# Binding the surface loops of YfaE

The site on YfaE, a class I ribonucleotide reductase maintenance protein from an unclassified Pseudoalteromonas, posed a problem of mixed chemistry. It consisted entirely of loops, where hydrophobic side chains lay among charged groups and exposed backbone. A binder had to cover the greasy surfaces without leaving the neighbouring polar atoms short of partners.

Target sequence: MINIITSSKQHHSVKSKGTILESLEQGSVIHKSQCRAGICGYCKCKLKSGSVAYVTEPLGFMSSGEILPCISIANGNIEIES

Starting minibinder, 82 residues: GPDGMSKKELVEYIKKILLKIVKDYNKKPKDKKKVDKFLENYVKDLMRRIKKGRSPSEIVAKIVAALKANIKYDPEVREILN

Computed backbone of the complex, before any changes:
Amino acid sequence: MINIITSSKQHHSVKSKGTILESLEQGSVIHKSQCRAGICGYCKCKLKSGSVAYVTEPLGFMSSGEILPCISIANGNIEIES
Amino acid sequence: GPDGMSKKELVEYIKKILLKIVKDYNKKPKDKKKVDKFLENYVKDLMRRIKKGRSPSEIVAKIVAALKANIKYDPEVREILN
């Protein structure tokens, strides 16, 4: 399960299926995206708990605690801020 | 070409290319020393993230594309370079 906390503190949960971005889209949670290749950084968000694995090299600029949903897979249950 | 370069030579080669891209974006950055340090760390960080075994030419292309995309889409990167 991917748990999502919005800036307005609303909570959503979606099943993990494919990348985190694909899981959000399949669960009808809107999330910003552009290159979908891990290059531009537009999809970046904070990982609040859990861990992820990348399916390709992440080249987007990221600060500590940030992930790229377009090329990452949830390792079990995670929580992100969208 | 870059394909015959040592790792140190490649870092400097890429940094020079990226500096031209940055100057095209903003000829008069607020803090030239900060920009230079950012680019050095940026190149080294991306070289660590890129899969082992990619050619120097492919590494150059990926880092150039990443910086252009990050400038276009990431306000944090733009703030550093302004």

No affinity was measured in an experiment; all structures and outcomes here are computed predictions. Each trial made one or more replacements in the incumbent, the best design up to that point.

## The stretch from target Glu57 to Ser63

Trial 1 made R49E+A65V. Binder Arg49, in helix 2, had hydrogen-bonded to the backbone of target Pro58 and Gly60 and rested against the proline, while Ala65 in helix 3 grazed target Ile39. For binding, the pair was predicted to be highly detrimental. No reliable pose emerged. Glutamate cannot donate arginine's hydrogen bonds, a plausible cause, although the valine may have contributed.

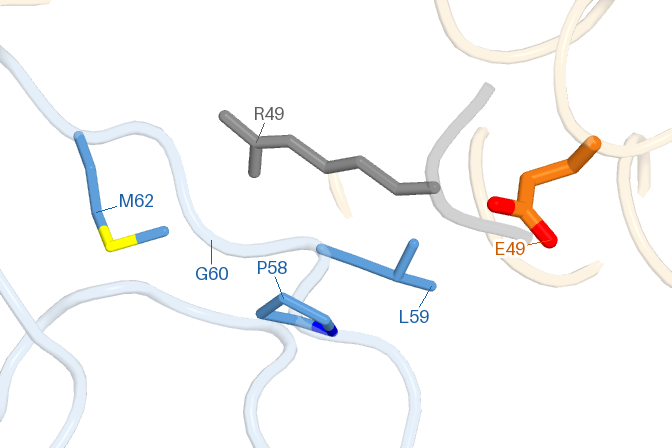
R49E overlaid on the earlier pose, with the old side chain gray, the new one orange, and target Pro58, Leu59, Gly60 and Met62 blue. Here and below, any dashes link polar atoms that lie close in one sampled model; the description keeps to bonds found in a majority of the models.

Trial 2 made V77Q in binder helix 4, where valine had lain against target Phe61. With glutamine in place, predicted binding was far weaker than for the incumbent. The binder could not be placed with confidence, perhaps because a longer, polar side chain disrupted the hydrophobic enclosure of that ring.

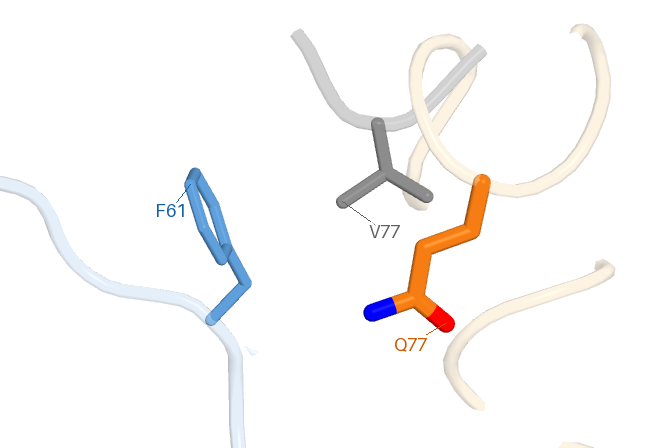
V77Q beside target Phe61.

Trial 3 made I50E+N70M. Binder Ile50, in a loop, had packed against target Leu59, and Asn70 in helix 3 had brushed target Ile39 to Gly41 and Leu59 to Phe61. The variant was expected to bind less avidly than the incumbent. Its methionine settled against target Cys40, Gly60 and Phe61, but its glutamate sat near target Glu57. Repulsion and lost packing may have outweighed the new contacts.

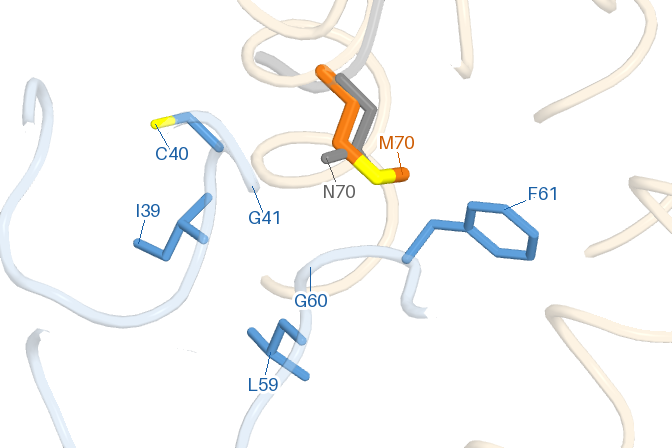
N70M among target Ile39, Cys40, Gly60 and Phe61.

Trial 4 made L46D in binder helix 2, where leucine had touched target Leu59. In the model, the target was engaged about as well as by the incumbent, which was retained. Aspartate kept that contact and hydrogen-bonded to the backbone of target Gly60, possibly offsetting polar contacts lost at target Glu57 and Pro58.

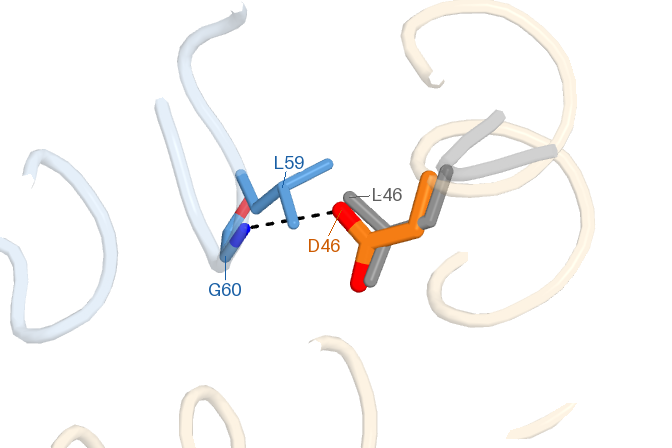
L46D beside target Leu59 and Gly60.

Trial 5 made E76Y in binder helix 4. On the target, the glutamate had formed a salt bridge with Lys44, packed against Phe61 and hydrogen-bonded to Ser63, while lying near the like-charged Glu66. The computed effect on binding was strongly detrimental, and no dependable pose was found. Losing the charge pair or crowding the site with a ring could each explain this.

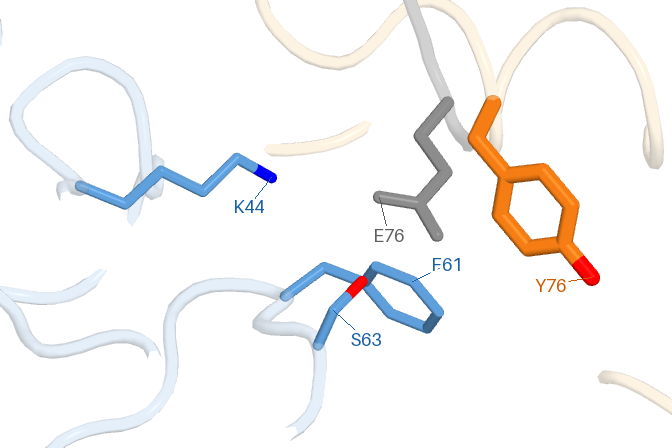
E76Y with target Lys44, Phe61 and Ser63.

Trial 6 made I50A, shortening the binder loop residue that lay on target Leu59. With alanine there, modelled binding was weaker than for the incumbent. The alanine only skimmed target Glu57, while binder Lys62 and Ala66 took up contact with target Leu59. Their packing apparently did not make up for the isoleucine.

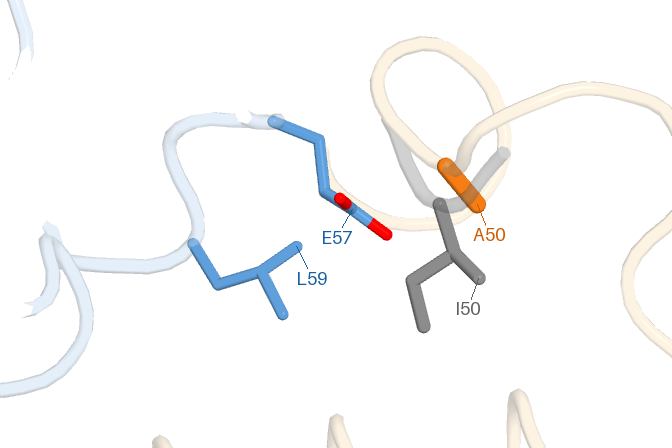
I50A near target Glu57 and Leu59.

## The periphery and the loop around target Cys40

Trial 7 made D36K+K68L, in binder helices 2 and 3, where neither residue had kept steady contact with the target. This binder was predicted to bind more avidly and became the incumbent. The new side chains also lacked steady contacts. Elsewhere, binder Tyr42 and Asn70 gained hydrogen bonds to the backbone of target Leu59 and Ile39, respectively, and binder Ala66 met target Leu59. Binder Lys62 lost its salt bridge to target Glu57, and binder Glu76 its bond to target Ser63. The benefit was probably indirect, perhaps through helix packing, and could not be assigned to either replacement.

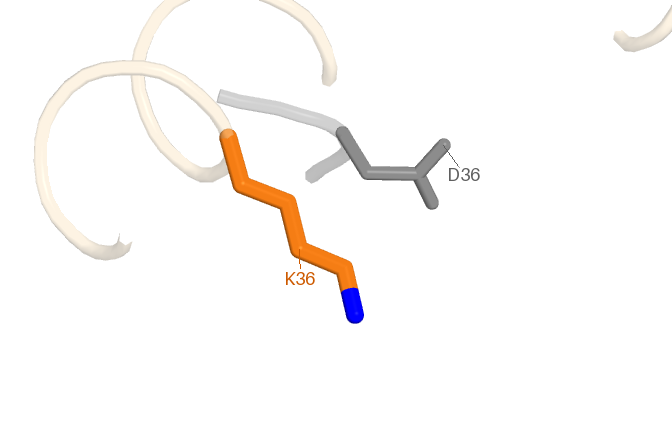
D36K on the binder, with no target residue near enough to draw.

Trial 8 made K51V+A69I in this new incumbent. Binder Lys51, in a loop, had lightly touched target Glu57, and Ala69 in helix 3 had sat against target Ile39 and Cys40. The target was predicted to be engaged far worse. Valine packed against target Glu57 and bonded to it through the binder backbone, and isoleucine kept alanine's partners, but the contacts gained in trial 7 disappeared. Either branched side chain may have shifted the binder's seating.

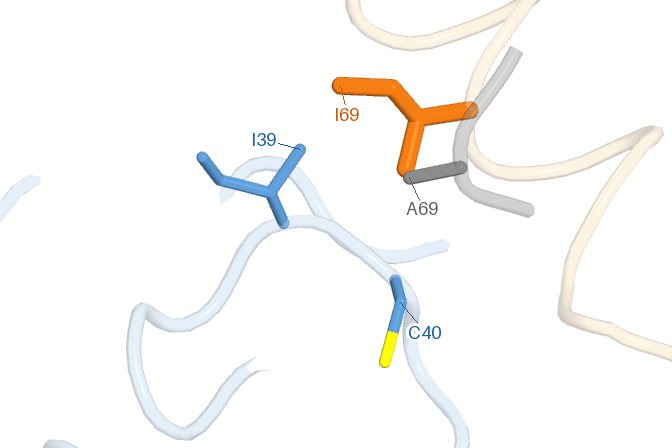
A69I beside target Ile39 and Cys40.

Trial 9 made Y73M+P75I. Binder Tyr73, in helix 3, had covered target Gln34 and Cys40, and Pro75 in helix 4 had met the target's Tyr42. As far as predicted binding went, the pair was severely detrimental. With no trustworthy pose, the cause remained uncertain, although both a flat aromatic face and proline's backbone constraint had been removed.

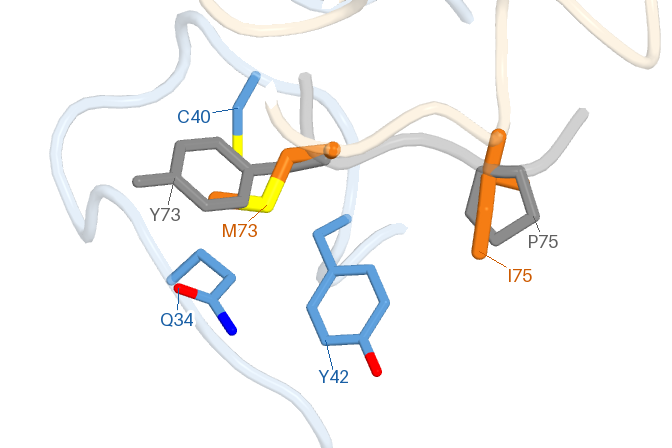
Y73M+P75I overlaid on the earlier pose, with target Gln34, Cys40 and Tyr42.

Trial 10 made P75F alone, at the binder proline that touched target Tyr42. With phenylalanine in place, computed binding was much weaker than for the incumbent. The ring found no lasting target contact, and binder Ile80 left target Phe61. Proline's compact, rigid shape may have helped position helix 4.

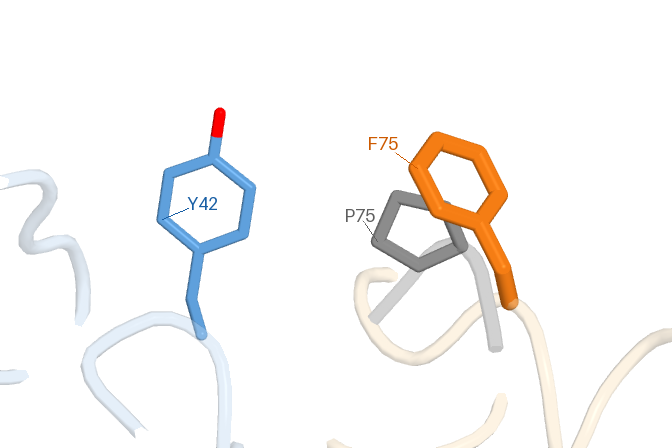
P75F near target Tyr42.

## The edge at target Glu57 and Leu59

Trial 11 made K62W in binder helix 3, where lysine had lain against target Leu59. The variant was expected to bind far less avidly than the incumbent. Tryptophan contacted both target Glu57 and Leu59, yet binder Pro75 parted from target Tyr42. A rigid ring may have fitted only by disturbing the wider interface.

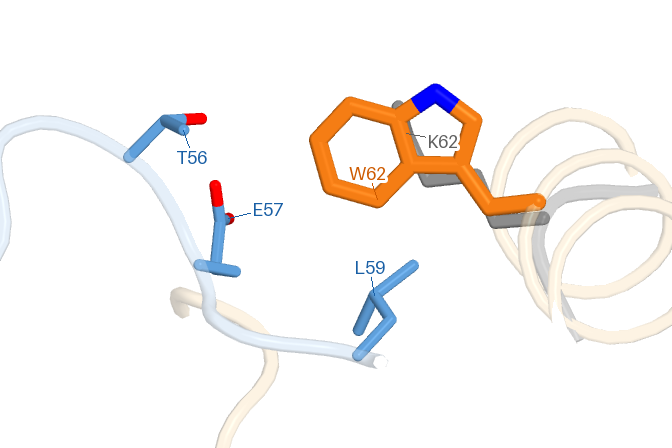
K62W with target Thr56, Glu57 and Leu59.

Trial 12 made R54K in a binder loop, where arginine had formed a salt bridge with target Glu57. With lysine there, modelled engagement was far worse than the incumbent's. Despite carrying the same charge, lysine held no steady target contact. The bridge probably depended on arginine's reach and its broad, hydrogen-bonding guanidinium group.

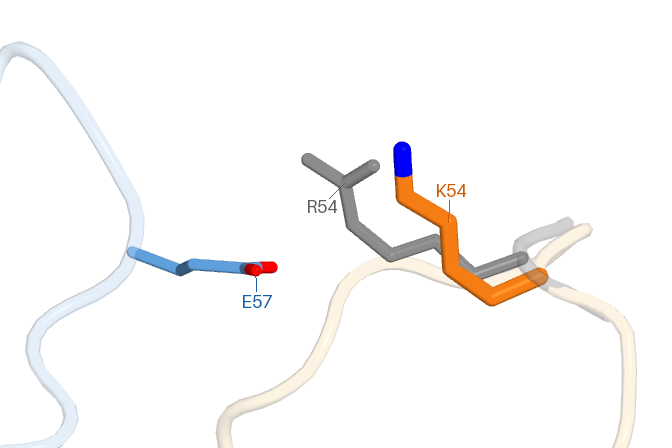
R54K near target Glu57.

Trial 13 made K62I, again replacing the binder lysine that rested on target Leu59. For binding, this was computed to be highly detrimental. Isoleucine still touched that leucine, but binder Tyr42, Ile50 and Ala66 lost their contacts with it. Together with the tryptophan result, this suggested that a slender, flexible chain let its neighbours pack more easily.

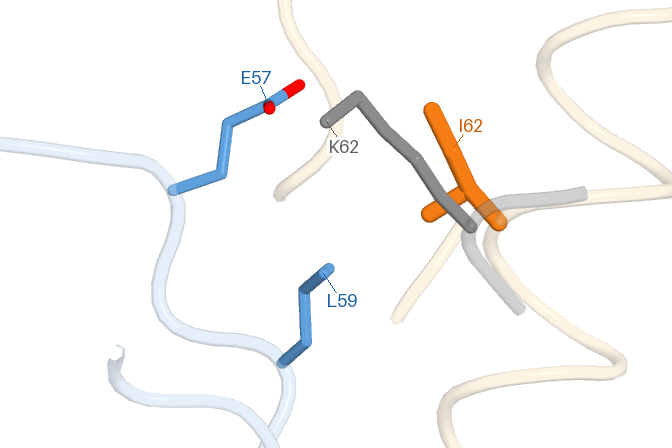
K62I beside target Glu57 and Leu59.

## Across the target's Cys40 and Phe61 loops

Trial 14 made Y42W+N70D. Binder Tyr42, in helix 2, had hydrogen-bonded to the backbone of target Leu59 and leaned on target Phe61. Binder Asn70 had bonded to the backbone of target Ile39 and Phe61 and touched target Cys40. Predicted binding was far weaker than for the incumbent, and no convincing pose resulted. An oversized indole or a carboxylate facing backbone carbonyls could have been responsible.

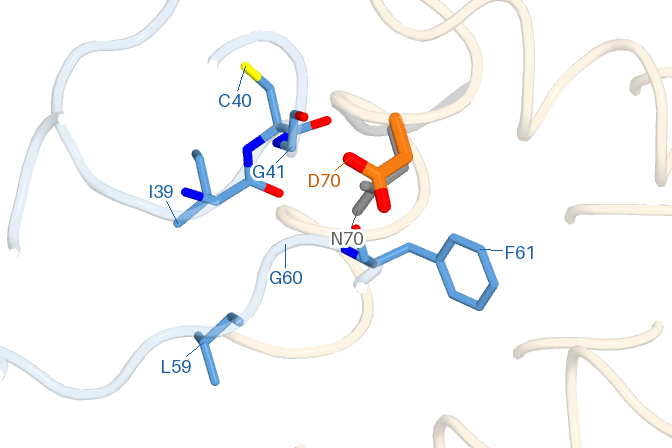
N70D overlaid on the earlier pose, among target Ile39, Cys40, Leu59 and Phe61.

Trial 15 made Y73S+E76T. Binder Tyr73 had covered target Gln34 and Cys40, while binder Glu76 had paired with target Lys44 and touched target Phe61. The variant was predicted to bind much less avidly than the incumbent. Serine contacted target Cys40 and bonded to its backbone, but threonine only grazed target Phe61, and several contacts with target Leu59 vanished. The small side chains probably could not replace the ring and the salt bridge.

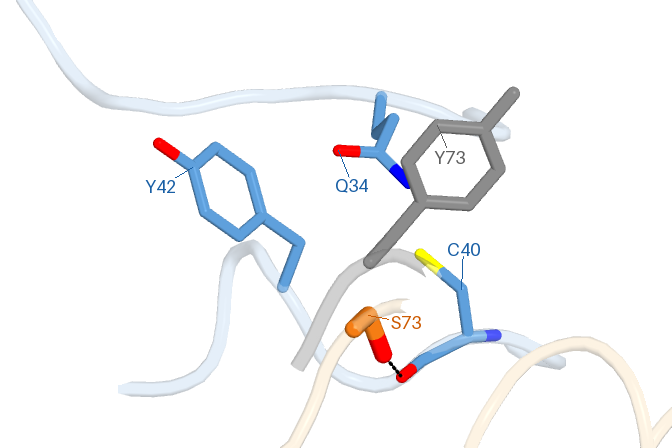
Y73S with target Gln34, Cys40 and Tyr42.

Trial 16 made I50A+K62A, at binder positions that had both packed against target Leu59. In the prediction, the target was engaged far worse than by the incumbent, and the pose was unresolved. Two methyl groups likely left the leucine poorly covered, consistent with the earlier result for I50A alone.

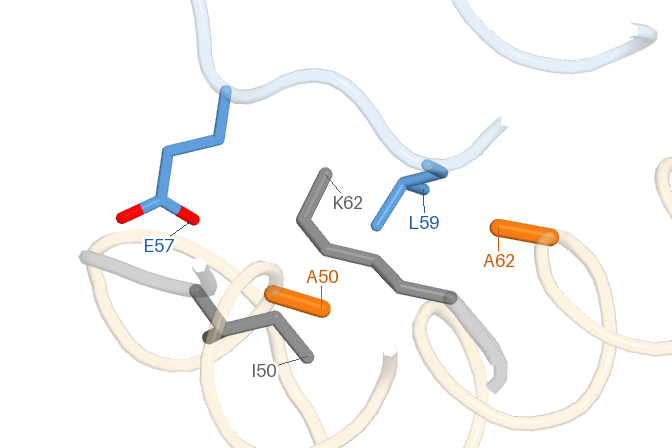
I50A+K62A near target Glu57 and Leu59.

Trial 17 made Y73S+I80V. Binder Tyr73 had rested on target Gln34 and Cys40, and Ile80 in helix 4 on target Phe61. The modelled effect on binding was strongly detrimental. Serine again bonded to the backbone of target Cys40, valine made no steady contact, and binder Pro75 left target Tyr42. Reduced packing on both loops was a likely cause, though each replacement's share was unknown.

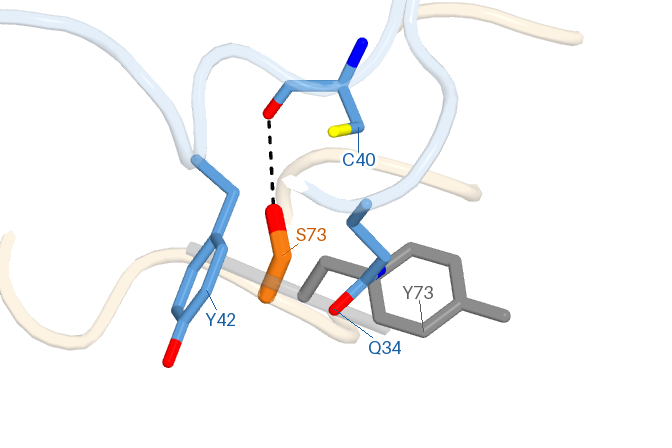
Y73S beside target Gln34, Cys40 and Tyr42.

Trial 18 made N70S in binder helix 3, where asparagine had linked the backbones of target Ile39 and Phe61 and touched target Cys40. With serine in place, predicted binding was stronger than for the incumbent, and the replacement was kept. Serine retained only the bond to target Ile39, and binder Tyr42 lost its bond to target Leu59. The contacts did not explain the gain; a smaller polar residue may have fitted between the loops with less strain.

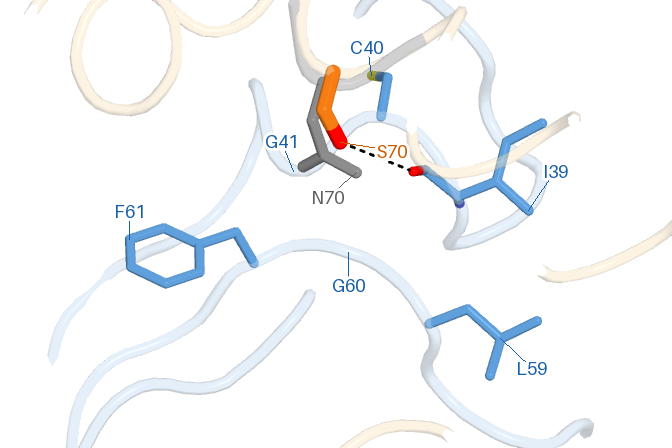
N70S among target Ile39, Cys40, Leu59 and Phe61.

## The whole interface

The best design carried D36K+K68L+N70S. It had a confidently modelled interface and was predicted to bind far better than the starting design.

Final sequence: GPDGMSKKELVEYIKKILLKIVKDYNKKPKDKKKVKKFLENYVKDLMRRIKKGRSPSEIVAKIVAALLASIKYDPEVREILN

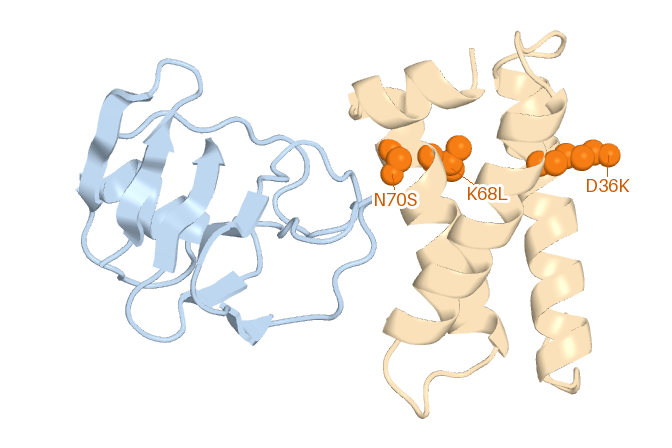
The final complex, with the target pale blue, the binder pale orange and the side chains from D36K+K68L+N70S as orange spheres.

The predictions favored a hydrophobic enclosure for target Phe61, built from binder Phe38, Tyr42, Val77 and Ile80. Around target Leu59, they preferred isoleucine at binder position 50, although it made no clear contact in the final model, and flexible lysine at 62; position 46 accepted leucine or aspartate. Along the target's Cys40 loop, they favored binder Ser70 as a small hydrogen-bonding partner and Pro75 against target Tyr42. The small Ala69 and aromatic Tyr73 of the binder also stayed, though they were only ever changed in pairs.

The favored polar anchors were binder Arg54 against target Glu57, binder Asp74 and Glu76 against target Lys44, and binder Arg49 on the backbone of target Pro58 and Gly60. Of these, only positions 54 and 76 were tested singly. Binder positions outside the contact surface also offered room for predicted gains. The predictions argued against a polar side chain at 77, large rings at 62, 75 or 76, branching at 62, and treating lysine as a stand-in for arginine at 54.